# Swaps in a nanobody against an ArnR1-like winged helix protein

The target was an ArnR1-like winged helix-turn-helix domain-containing protein from Methanomicrobiales, and the binder was a nanobody (VHH). Nothing was measured experimentally; all structures and binding effects were computational predictions.

Target sequence: MSGRRTAFEIYWEILVFCRTPQSFTAIINRCDLNSKTGQEYLRFLVEKGYIVEVAEGDRIRYVATERAGEYTALFSSLYRKLFDAPPRFKL

Starting design: QVQLVESGGGLVQPGGRLRLSCAASGFTSSILLMQWYRQSPGTERELVAAILVSVGITDYGDSVKGRFTISRDNAKTTVYLEMNSLKPEDTATYYCSALDESTQYWGRGTQVTVSS

Computed backbone of the complex, before any changes:
Amino acid sequence: MSGRRTAFEIYWEILVFCRTPQSFTAIINRCDLNSKTGQEYLRFLVEKGYIVEVAEGDRIRYVATERAGEYTALFSSLYRKLFDAPPRFKL
Amino acid sequence: QVQLVESGGGLVQPGGRLRLSCAASGFTSSILLMQWYRQSPGTERELVAAILVSVGITDYGDSVKGRFTISRDNAKTTVYLEMNSLKPEDTATYYCSALDESTQYWGRGTQVTVSS
């Protein structure tokens, strides 16, 4: 039985996926988010300096910064303690 | 030596608001995660809200999302739970929990009662 993802897992999924530049649509599809929640998560990540917006012609791409590594390392360590397993995409 | 002390519980009317506080002291290593749980008699303990203390990322249980907000002070030793639009089903004992690098600690709880 699949469990509901925590926001911590969703942030981790976005940052891992965005290690290469990604469109908004690719992010919400990969992370199984609706547009409203995807915008909220990305706004927070940009504000924290974990993601930067990069212009690619007329389109915006999102790419994880070096600082995002601080979060993904922290989350992976915490996840192992809570679930005795490494994190993975749940969908 | 490790202490988690909850405060701010009480009796409120439906639609009301409360602010719970959890003060952490006596920790010898960094607190990684702080959480609020709640439990009503005859039910399982339920996660209400959580915060990754160093980075401020939060998560909420479905039944409280949009109504409750978890936050921390700048010293990262106190977390708060702002509870708005309270409903009778929010009646429970609310417990603070903290996870350091090795151990999960629990407070004694504070009672919240939402009743007309």

Residues were numbered sequentially along each chain, not by an antibody scheme.

The starting design sat on a largely hydrophobic, helical surface, with binder residues L33, A50, L52, I57 and D59 gathered around target F8. In CDR2, L52, V55 and I57 all met target Y71; V55 also reached target L74, and I57 reached target Y11 and F44. Binder L33 and L99 lay against target L78, with L99 extending to L82. On the polar side, binder D59 hydrogen-bonded to the backbone of target A7, and framework D62 formed a salt bridge with target R4.

Each candidate was built on and compared with the reference, the best design so far, initially the starting design.

## 1. L52->Y/V55->Y

Introducing L52->Y/V55->Y into the binder greatly decreased its predicted affinity for the target. Binder L52 and V55 had covered target F8, Y71 and L74 between them. The candidate had no reliable pose, so new contacts could not be read. Two aromatic rings may have been too bulky here, though neither swap was tested alone.

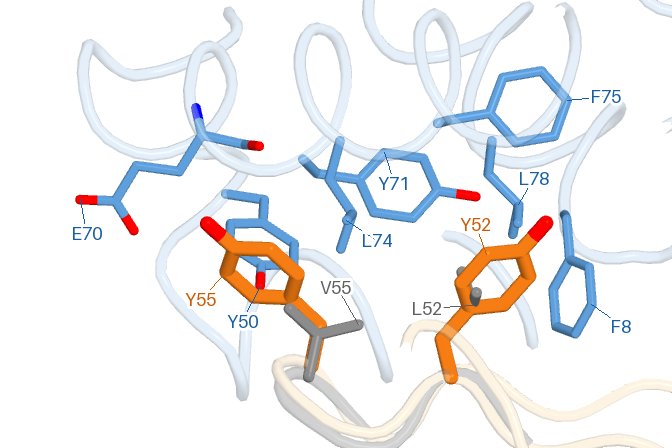
L52->Y/V55->Y overlaid on the reference pose near target F8, Y71 and L74, with old side chains gray, new ones orange and target residues blue. Dashes in these pictures mark polar contacts in a single prediction; only those that persist from model to model count as bonds in the text.

## 2. L52->I/V55->K

The L52->I/V55->K variant, set against the reference, was predicted to be a much weaker binder. It could not be placed with confidence. Isoleucine kept the size of leucine but moved its branch point, while lysine brought a charge where valine had touched target Y71 and L74. Lysine was the larger chemical change, but the pair did not separate their effects.

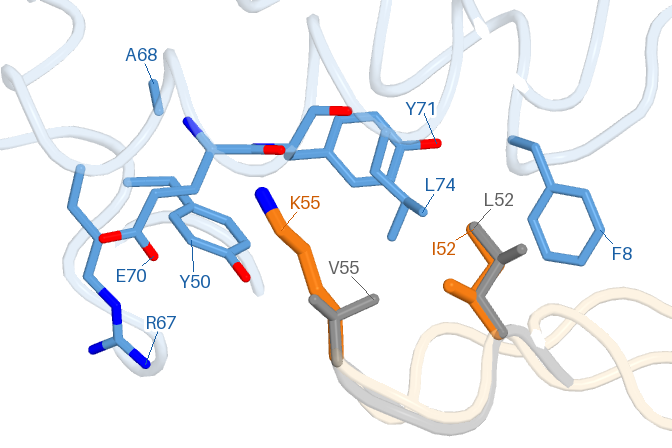
L52->I/V55->K overlaid on the reference pose, with target F8, E70, Y71 and L74.

## 3. I57->L/E101->K

Note: I57->L/E101->K was expected to weaken the complex with the target. Binder I57 had fitted among target F8, Y11, F44 and Y71, whereas E101 in CDR3 only grazed target K81. No dependable pose emerged. A reshaped side chain at 57 or a positive charge near the target lysine could each have contributed.

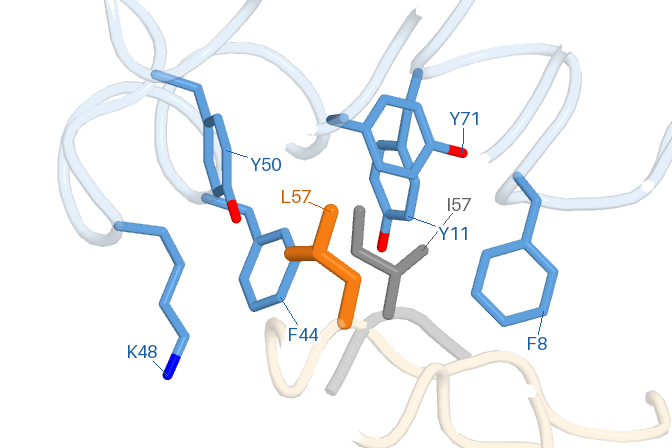
I57->L among target F8, Y11, F44 and Y71.

## 4. I57->R

When I57->R was modeled, the complex was strongly destabilized. The isoleucine had been surrounded by aromatic target residues, and its replacement left the binding mode uncertain. Arginine is long and its charge is costly to bury, so it probably suited neither the space nor its nonpolar lining.

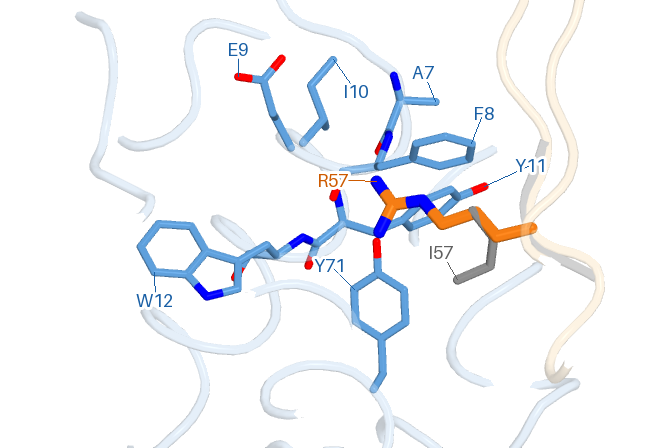
I57->R overlaid on the reference pose, with target F8, Y11, W12 and Y71.

## 5. L52->W

Introducing L52->W sharply decreased the binder's computed affinity. Leucine had rested against target F8 and Y71; with tryptophan, no trustworthy arrangement was found. This single swap suggested that position 52 lacked room for a large ring, consistent with candidate 1.

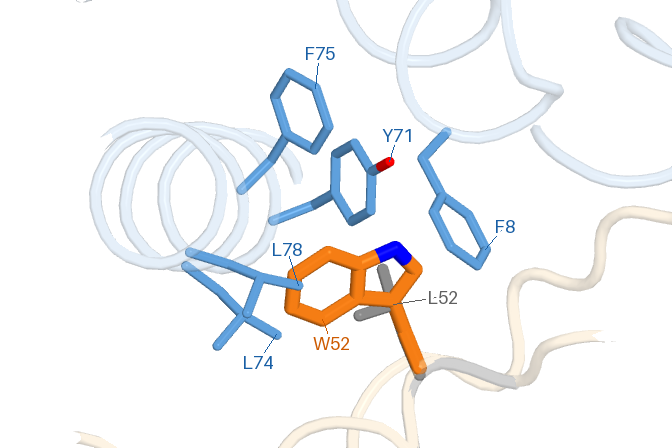
L52->W overlaid on the reference pose beside target F8, Y71, L74 and L78.

## 6. I51->L/S54->L

Set against the reference, the I51->L/S54->L variant was a weaker binder in the prediction. Binder I51 had only brushed target F8, as S54 had target L74, and the candidate's placement was unresolved. Such marginal contacts did not explain the loss.

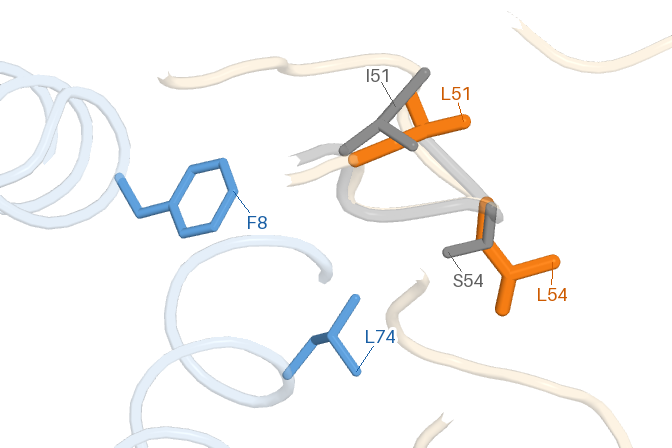
I51->L/S54->L with target F8 and L74.

## 7. L52->V/S54->V

Note: L52->V/S54->V was expected to weaken the complex substantially. No clear pose was obtained. Valine at 52 may have been too short to maintain the packing against target F8 and Y71, or valine at 54, at the edge of target L74, may have disturbed the CDR2 loop.

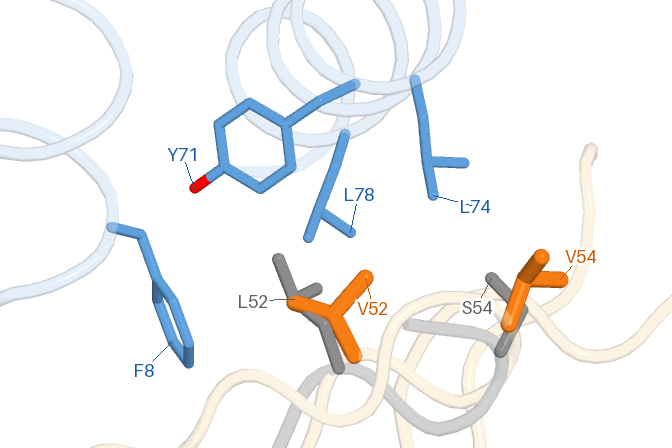
L52->V/S54->V near target F8, Y71, L74 and L78.

## 8. I57->A

When I57->A was modeled, the complex was greatly stabilized. Alanine kept contact with target F8, Y11 and F44 and gave up Y71, while binder L52 gained packing against target L74. The isoleucine had perhaps overfilled the aromatic pocket, so that trimming it let CDR2 settle more comfortably. This candidate became the reference, carrying A57 forward.

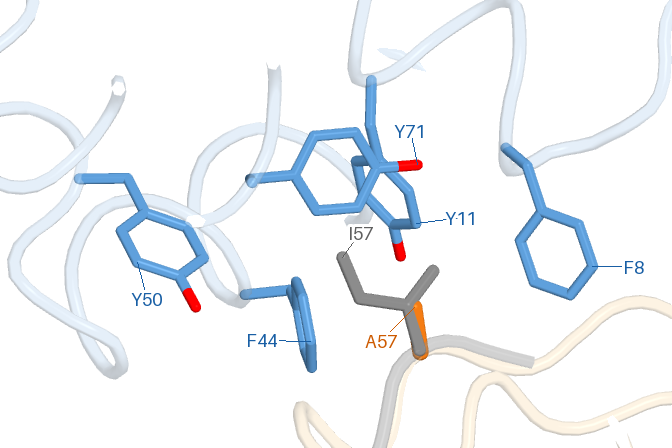
I57->A among target F8, Y11, F44 and Y71.

## 9. T58->P/E101->G

Introducing T58->P/E101->G greatly decreased the predicted affinity. Binder P58 skimmed target A7 and F8, as threonine had, and now F44 too. Binder G101 made a backbone hydrogen bond to target K81, and binder L32 gained contact with target L78. These gains did not account for the result. Proline removes a backbone hydrogen-bond donor and glycine adds flexibility, so the cost may have arisen within the nanobody.

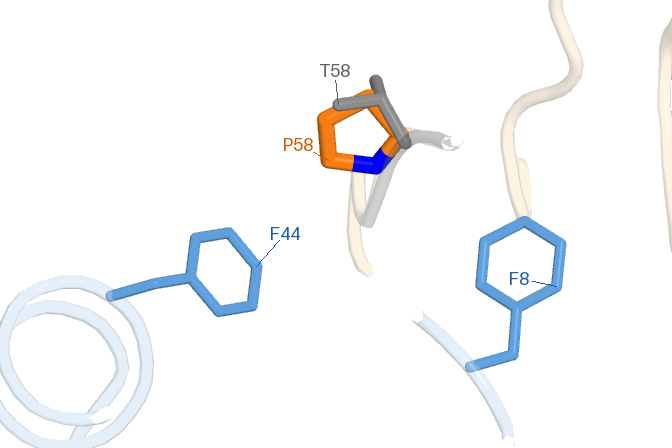
T58->P near target F8 and F44.

## 10. A50->L/G56->D

The A50->L/G56->D variant was computed to bind far more weakly than the reference. Binder A50 had sat against target F8, and G56 had lightly touched target F44. With no credible pose, the cause remained open: leucine might have crowded F8, or aspartate might have strained the loop or put a charge too near F44.

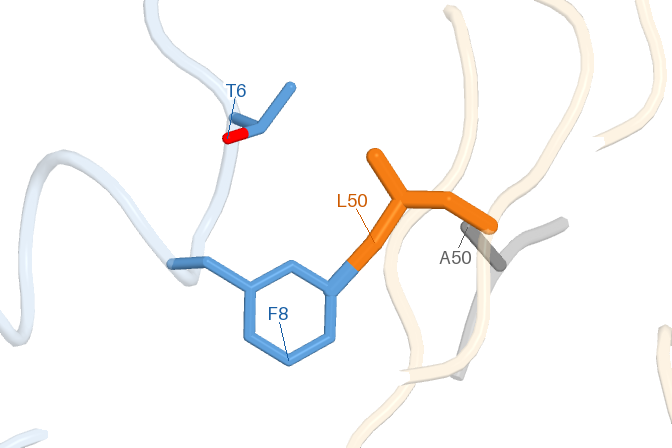
A50->L beside target T6 and F8.

## 11. L52->Y/L99->I

Note: L52->Y/L99->I was expected to weaken the complex severely. In the reference, binder L52 touched target F8, Y71 and L74, and binder L99 covered target L78 and L82. The new contacts could not be assigned. The loss again fitted a poor tolerance for rings at 52, although altered branching at 99 could have added to it.

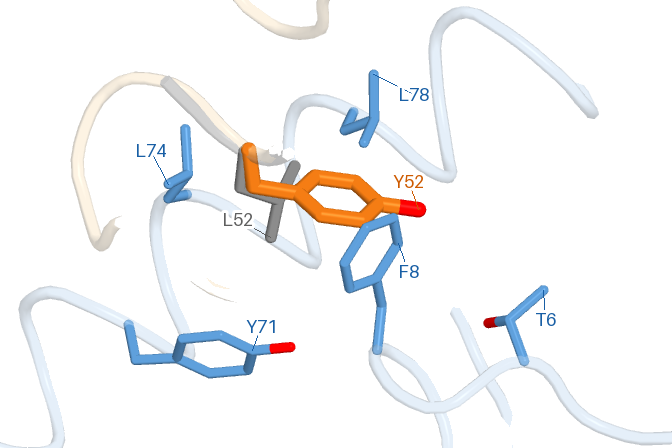
L52->Y overlaid on the reference pose, with target F8, Y71, L74 and L78.

## 12. A50->G

When A50->G was modeled, the complex was essentially unaffected. Removing the methyl group reduced the packing against target F8 to a glancing touch, which suggested that this contact contributed little on balance. The reference stayed, with A50 in place.

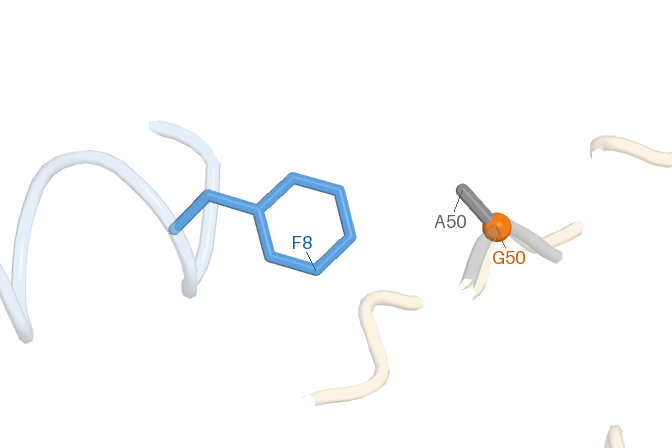
A50->G beside target F8.

## 13. A50->G/T58->F

Introducing A50->G/T58->F increased the predicted affinity. Since A50->G alone had been neutral, the gain pointed to T58->F, at least alongside G50. Yet F58, like threonine, only grazed target A7 and F8, and G50 again lost most of its contact with F8.

Elsewhere, binder L32 picked up target L78. Binder V55 lost target L74, binder A57 lost target Y11, and the salt bridge from binder D62 to target R4 disappeared. The contacts offered no clear explanation; the ring may have acted indirectly, through the seating of CDR2. Both swaps joined A57 in the new reference.

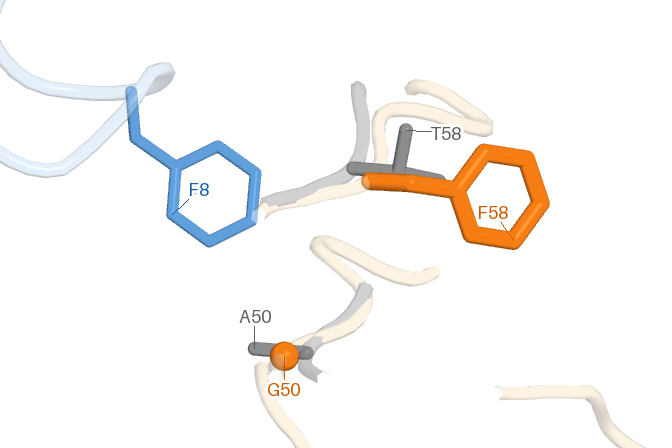
A50->G/T58->F with target F8.

## 14. L52->I/T103->G

The L52->I/T103->G variant, set against the reference, was predicted to be a stronger binder. Binder I52 kept target F8 and Y71 and exchanged L74 for L78. Position 103 in CDR3 had no lasting target contact before or after, and a backbone hydrogen bond that the reference made from binder E101 to target K81 was lost.

Repacking at 52 was a plausible cause, but an effect of glycine on CDR3 could not be excluded. Isoleucine had also appeared in candidate 2, so that loss probably reflected V55->K or the earlier background. Both swaps were carried into the reference.

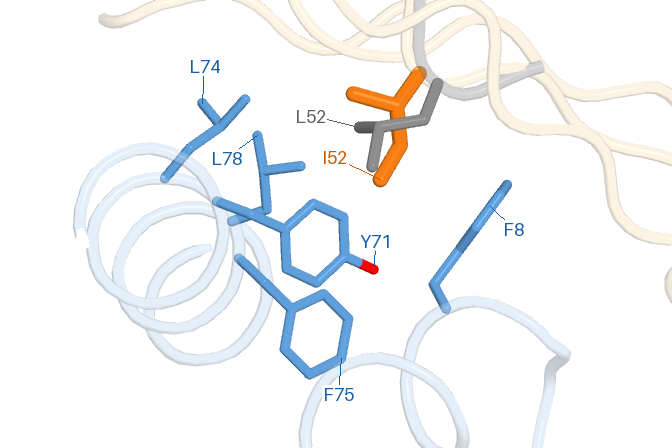
L52->I among target F8, Y71, L74 and L78.

## 15. V55->Q

Note: V55->Q was expected to weaken the complex greatly. By now binder V55 lay against target Y50 and Y71 and made a backbone hydrogen bond to target K48. Glutamine kept that bond and Y50 but lost Y71. The salt bridge from binder D62 to target R4 returned without rescuing the candidate. A compact nonpolar side chain apparently suited these tyrosines better than a flexible polar one, and V55 was retained.

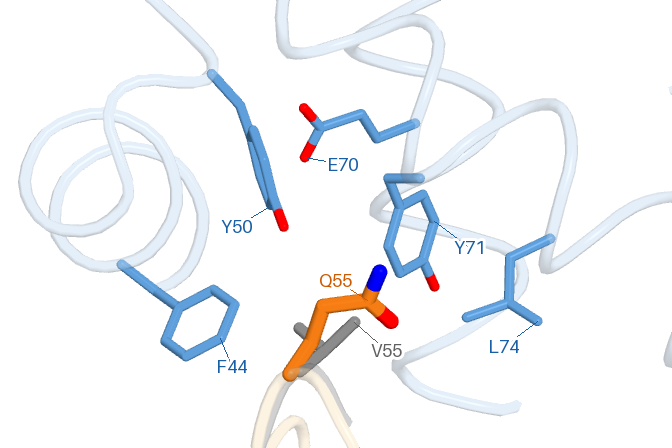
V55->Q near target F44, Y50, Y71 and L74.

## 16. A57->M

When A57->M was modeled, the complex was strongly destabilized. Alanine had touched target F8 and F44; methionine added Y11, Y50 and Y71, and binder D62 regained its salt bridge with target R4. However, binder V55 lost both its hydrogen bond to target K48 and its packing against target Y50. The longer side chain seemed to make its contacts by displacing the neighboring loop, consistent with the advantage of alanine over isoleucine. The reference was kept.

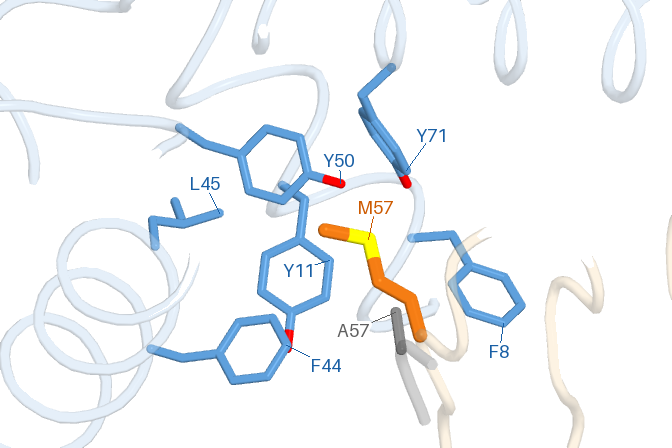
A57->M among target F8, Y11, F44, Y50 and Y71.

## The resulting design

Candidate 14 was the best overall. It carried A50->G/L52->I/I57->A/T58->F/T103->G, had a confidently modeled interface, and was predicted to bind far better than the starting design.

Final sequence: QVQLVESGGGLVQPGGRLRLSCAASGFTSSILLMQWYRQSPGTERELVAGIIVSVGAFDYGDSVKGRFTISRDNAKTTVYLEMNSLKPEDTATYYCSALDESGQYWGRGTQVTVSS

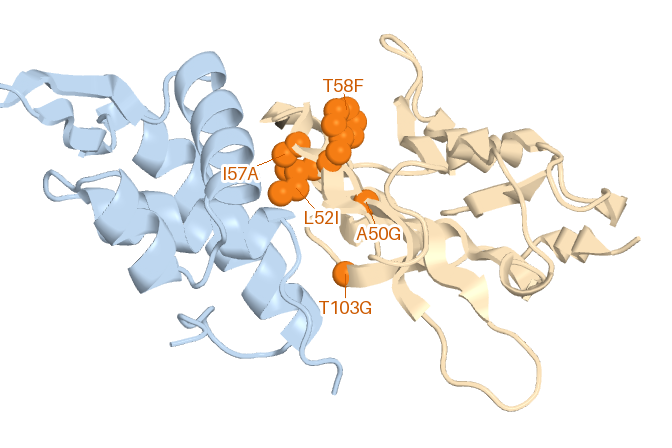
The whole final complex, with the target pale blue, the binder pale orange and side chains that differ from the start as orange spheres.

## What the target wanted from a binder

The predictions favored compact nonpolar side chains in CDR2 against the target's aromatic patch. Binder position 57 did best as alanine, facing target F8 and F44, and gave the clearest gain from a single swap. Position 52 suited leucine or isoleucine against target F8 and Y71, and position 55 suited valine against target Y50 and Y71, with a backbone hydrogen bond to K48. Phenylalanine at 58 was favored alongside G50 despite little direct contact, while position 50 accepted alanine or glycine.

Around this core, binder L33 met target F8, and binder L32, L99 and Q104 together covered target L78, K81 and L82. Binder D59 held the polar edge through a salt bridge with target R4 and a hydrogen bond to the A7 backbone, joined by a backbone hydrogen bond from binder Y60 to R4. None of these surrounding positions was tested alone.

The predictions disfavored aromatic rings at 52, long or charged side chains at 57, and glutamine at 55. Tyrosine or lysine at 55, leucine at 50 and proline at 58 appeared only in losing pairs, so the case against them was less certain. Extra contacts did not reliably improve predicted binding; leaving CDR2 room to settle appeared to matter more.